# Fitting a helical minibinder to a SCO protein surface

A surface that mixes aromatic and aliphatic side chains with amides and acids poses a chemical problem: a binder must cover the oily groups without stranding polar ones away from water. The target here, a SCO family protein from Pelistega, presented such a surface to a two-helix minibinder.

Target sequence: MMKRFVLWLGLFLCLNGSSYAKLHGSSIEGTSLGRAWTAINTKGQVLSAEQMRGKLSLYFFGFTQCPDVCPTTLLSLSEMLTLLDEGEREQVRVVLVSIDPERDTPEILKAYLANFGADFEGLTGSSAQIKQLATSFKVFYRKTPLKNGTYTMEHSANLFLLDKKGNAKLFYYGDVKPESLASDIKTLLND

Starting binder: TVIEILRRFQKAVKRMLSKIEKKIEKSNNPDKKSKDRKRKRRLLKILQRIQKRLQREEKKMKR

All structures and binding effects were computed, and none was tested by experiment. Each candidate was built from the running best and compared with it. Mutations always refer to the binder, and residues numbered 64 or higher belong to the target.

## The helix faces and target Y112 and F116

The first candidate combined F9W in helix 1 with R49Q in helix 2. Neither original residue had an assignable partner, because the starting binder could not be placed reliably. The pair weakened predicted affinity and was dropped. The placement remained uncertain, so no contact could explain the result.

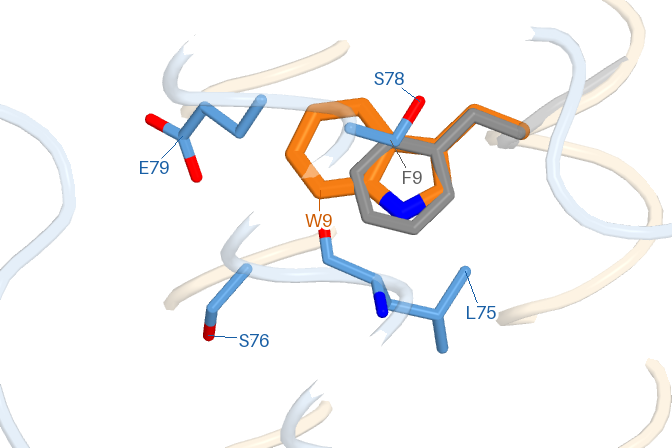
F9W near target L75, S76, S78 and E79, with the old binder laid onto the new pose, the old side chain gray, the new one orange and target residues blue. Dashes in these pictures mark polar contacts in a single prediction; the discussion ignores those that don't recur across predictions.

Next came I5F and K35R, again at positions without defined contacts. Set against the running best, this variant was far superior in predicted binding, and both mutations were carried forward. F5 settled against target T64, I108, A111 and Y112, while R35 only grazed E179. A broad ring on a mostly nonpolar patch was the likelier cause, although the mutations were not separated.

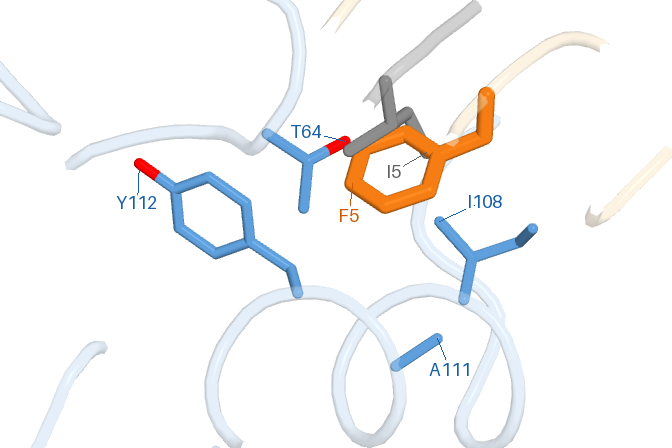
I5F with target T64, I108, A111 and Y112.

I46M altered a helix 2 residue that rested on target N115 and F116. According to the prediction, it made the binder far better at holding the target, and it was kept. M46 retained those partners and also reached L75, probably because an unbranched, flexible chain could span the gap. Binder K38 formed a salt bridge with target E79, and R53 engaged A114, while R39 let go of L75, S76 and E79.

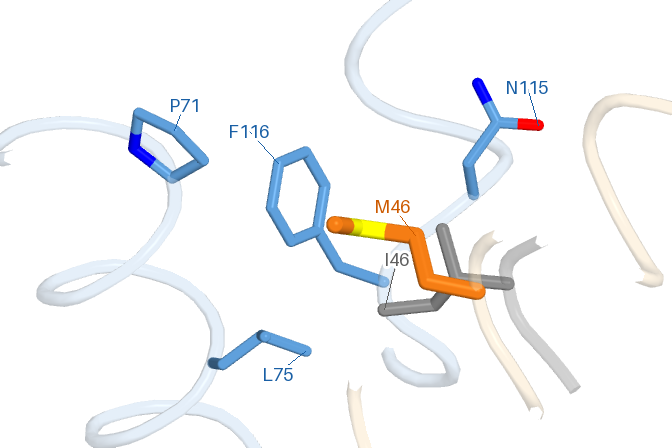
I46M with target P71, L75, N115 and F116.

L6R and M46K replaced a leucine that brushed target A111 and N115, and the methionine lying across L75, N115 and F116. Had they been adopted, the target would have been held far more weakly, by the model's estimate. R6 hydrogen-bonded to N115, but K46 kept only L75. The binder shifted, making some new contacts but losing its hold on E107 and D68. Placing a charge where methionine had covered nonpolar surface was a plausible cause.

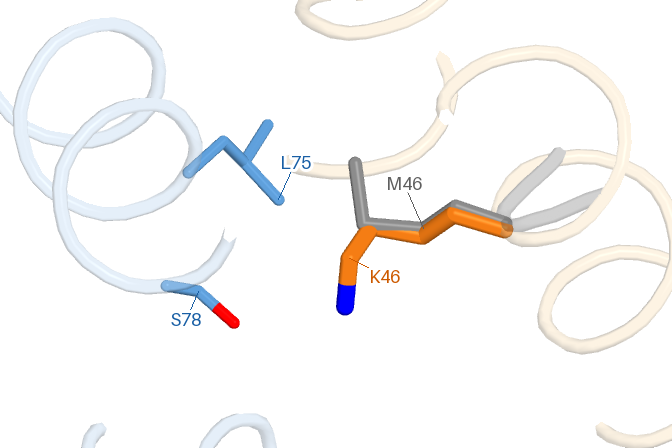
M46K with target L75 and S78, the old binder laid onto the new pose.

F9L changed a ring that lay against target Y112, N115 and F116. Introducing it lowered the computed affinity, so F9 stayed. Leucine reached only Y112, suggesting that hydrophobicity was insufficient without the breadth of the ring.

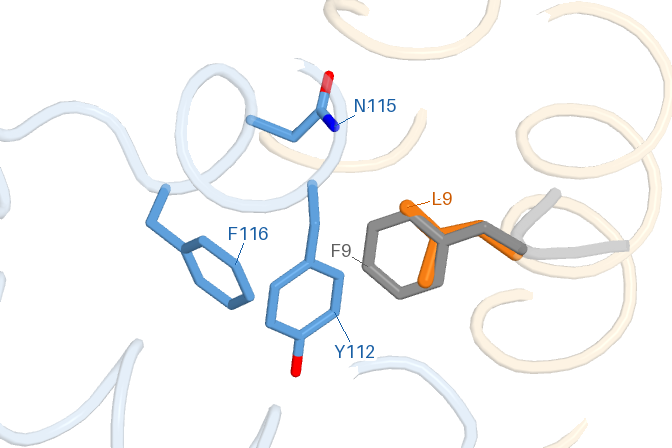
F9L with target Y112, N115 and F116.

## Target N115 and its surroundings

L6Y was paired with R53K. L6 lightly touched target A111 and N115, while R53 leaned on A114 and hydrogen-bonded to its backbone and to N115. With these mutations the modeled interaction was severely undermined, and both were discarded. Y6 only skimmed A111, K53 had no lasting partner, and binder R49 and I50 came off N115. Lysine preserved the charge but apparently could not reproduce arginine's hydrogen bonding; the tyrosine may also have contributed.

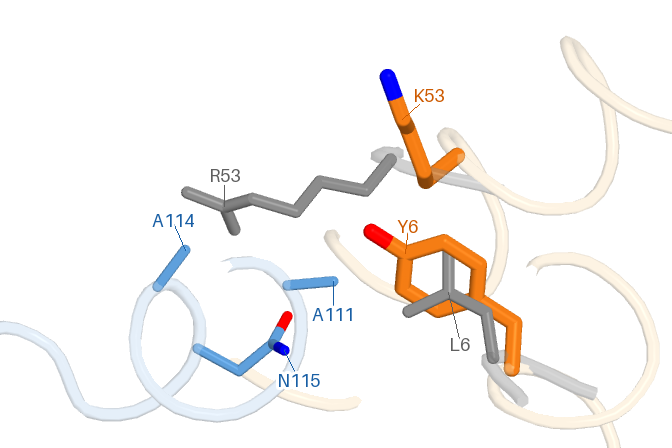
R53K and L6Y with target A111, A114 and N115.

A12T and R53N changed an alanine with no stable contact and the same arginine beside target A114 and N115. Together they improved predicted affinity, giving a new running best. T12 met P67, N53 kept a hydrogen bond to N115 while giving up A114, and binder R49 gained contact with G117. Position 53 thus seemed not to require a positive charge, though neither mutation could be credited alone.

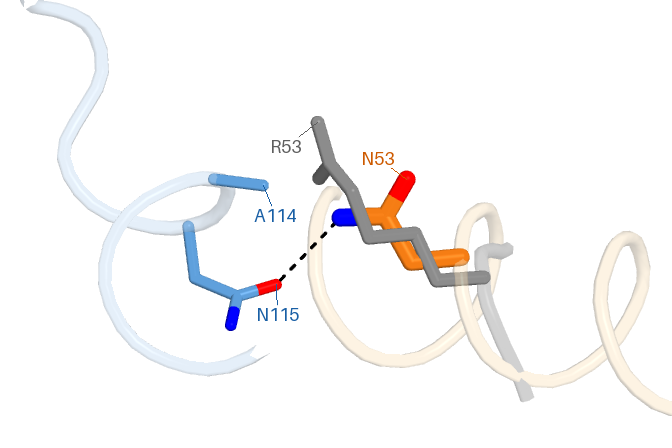
R53N with target A114 and N115.

L6F and R49N altered the leucine on target A111 and the arginine lying along N115 and G117. Compared with the running best, the variant's computed binding was inferior, and it was set aside. F6 still touched only A111, N49 lost its partners, and the binder's F5 and T12 slipped off T64 and P67, respectively. Asparagine was perhaps too short for this spot, but the added bulk at position 6 could also have mattered.

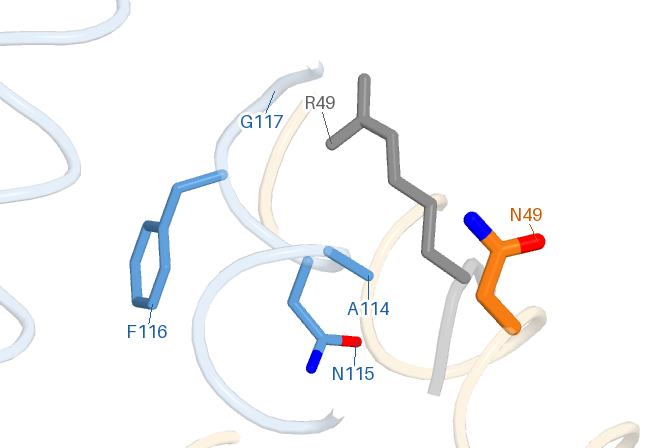
R49N with target A114, N115, F116 and G117.

K45E reversed the charge of a helix 2 residue with no persistent target contact. The prediction made the binder about as good at holding the target as before, and K45 remained. E45 likewise found no partner, which probably explained the indifference.

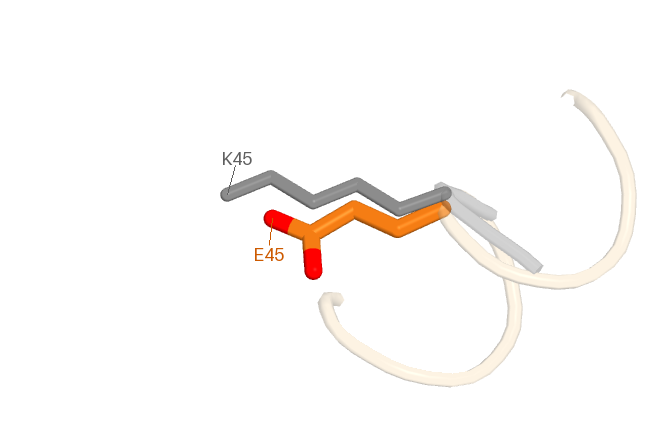
K45E, with no target residue close enough to be drawn.

F9I replaced the ring that now touched target P71, Y112, N115 and F116. Its adoption would have loosened the predicted hold, so it was passed over. Like leucine, isoleucine retained only Y112, again pointing to a need for a wide, flat side chain.

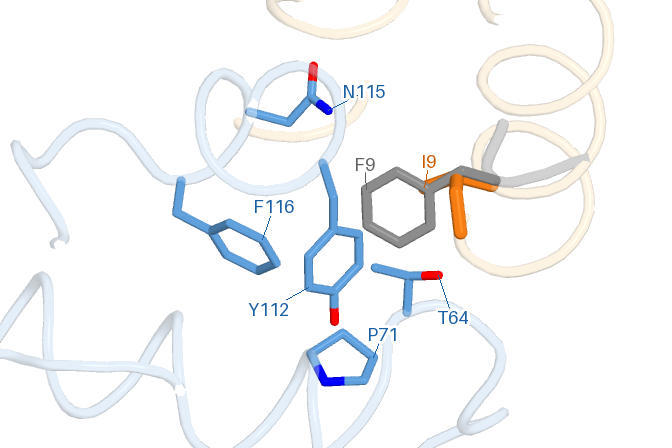
F9I with target T64, P71, Y112, N115 and F116.

R42Q and R49Y exchanged one arginine that formed a salt bridge with target E79 and another that lay along N115 and G117. Introducing them kept the expected affinity about level, and the running best stood. Q42 contacted L75 and hydrogen-bonded to its backbone, Y49 preserved the arginine's contacts, and binder R39 engaged L75 and S76. These gains may have offset the lost bridge, and reach seemed more relevant than charge at position 49.

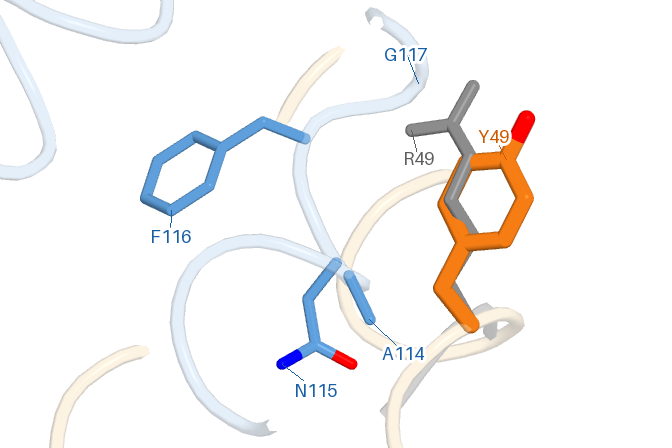
R49Y with target A114, N115, F116 and G117.

L6M and N53T changed the leucine on target A111 and the asparagine hydrogen-bonded to N115. The modeled interaction was undermined, and neither was kept. M6 stayed on A111, but T53 scarcely reached N115, while binder F5 lost A111 and R49 lost G117. The missing hydrogen bond was a reasonable suspect, as with K53, but both candidates had also changed L6.

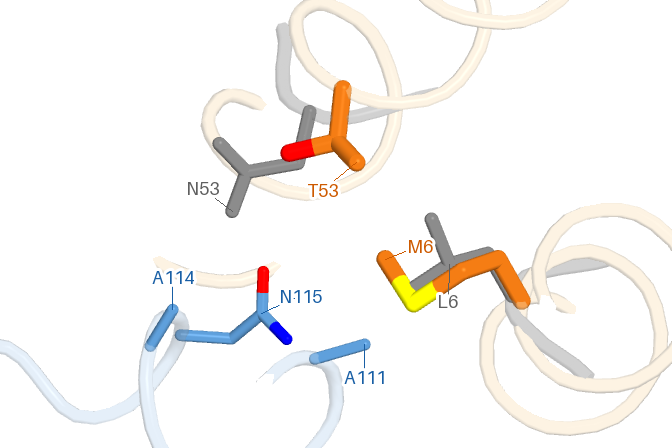
L6M and N53T with target A111, A114 and N115.

## Outer charges and the nonpolar center

K59R altered a lysine near the end of helix 2 that had no regular partner. It left predicted affinity essentially as it was and was not carried forward. R59 also stayed clear of the target, consistent with a position outside the interface.

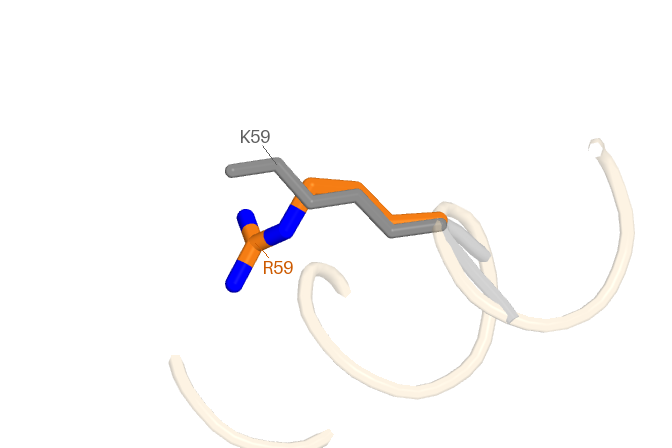
K59R, with no target residue close enough to be drawn.

F5R and M46R replaced the ring on target T64, I108, A111 and Y112 and the methionine on L75, N115 and F116. Set against the running best, the variant was far inferior in modeled binding and was rejected. It could no longer be placed with confidence. Burying charges against these largely nonpolar patches was probably costly, though each mutation's share was unknown.

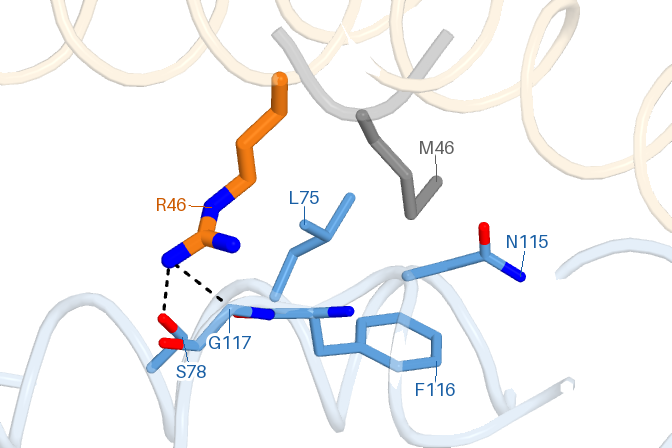
M46R with target L75, S78, N115, F116 and G117.

K19Q changed a helix 1 lysine that formed a salt bridge with target D68. By prediction, the binder was about equally good at holding the target, and K19 was retained. Q19 made only glancing contact with D68, so the bridge probably added little, as is common for ion pairs exposed to water.

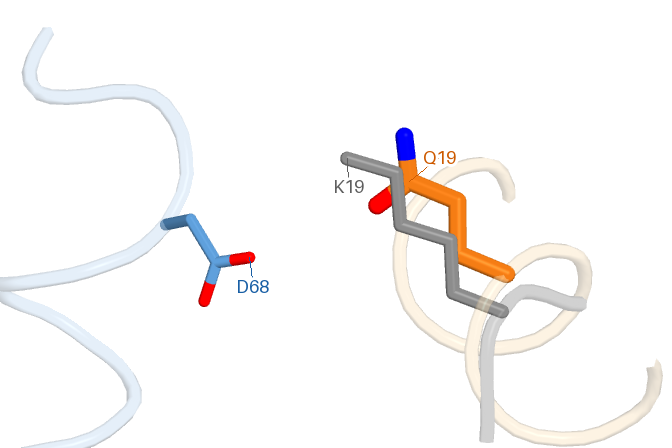
K19Q with target D68.

F5S and L6F altered the ring on target T64, I108, A111 and Y112 and the adjacent leucine on A111. Had they been adopted, the predicted hold would have been far weaker. S5 touched only I108. F6 reached both A111 and N115, and binder R8 and R49 gained contacts with Q65 and the N115 backbone, respectively. These additions apparently could not replace a ring at position 5.

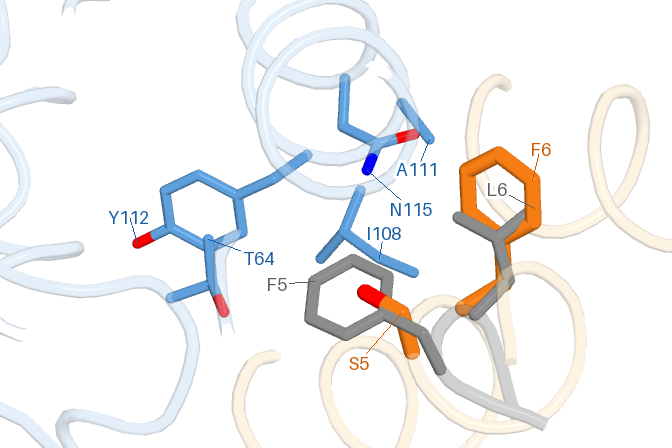
F5S and L6F with target T64, I108, A111, Y112 and N115.

## The design and the target's preferences

The best design overall carried I5F, A12T, K35R, I46M and R53N. Its interface was modeled with confidence, and its predicted binding far exceeded that of the start.

Final binder: TVIEFLRRFQKTVKRMLSKIEKKIEKSNNPDKKSRDRKRKRRLLKMLQRIQKNLQREEKKMKR

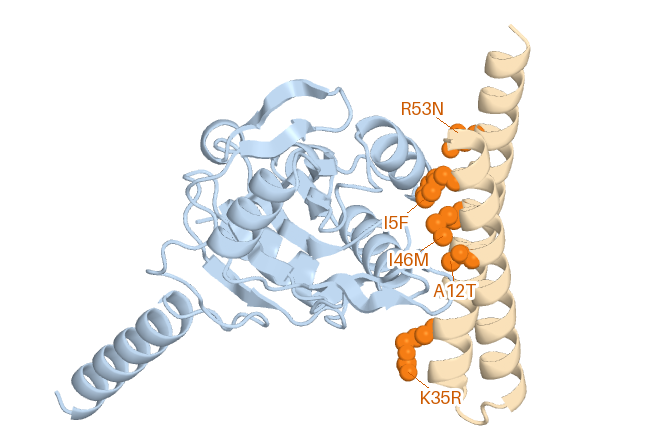
The whole final complex, with the target pale blue, the binder pale orange and the side chains that differ from the start as orange spheres.

The predictions favored a nonpolar center built from both binder helices: phenylalanine at position 5 over target I108, A111 and Y112, phenylalanine at 9 against P71, Y112, N115 and F116, and methionine at 46 reaching from L75 to F116. Binder V2, L6, T12, M16, L43 and I50 supplied the surrounding packing.

At the rim, they favored a hydrogen bond from position 53 to target N115, with asparagine in the best design, and a long or broad side chain at 49. The salt bridges from binder K19 and R42 appeared replaceable, and positions 45 and 59 tolerated the changes tried.

The models argued against charges at 5 or 46, a small polar residue at 5, and leucine or isoleucine at 9. Every candidate that replaced L6 also fared worse, but always alongside another mutation, so keeping leucine there was the cautious choice rather than a demonstrated need.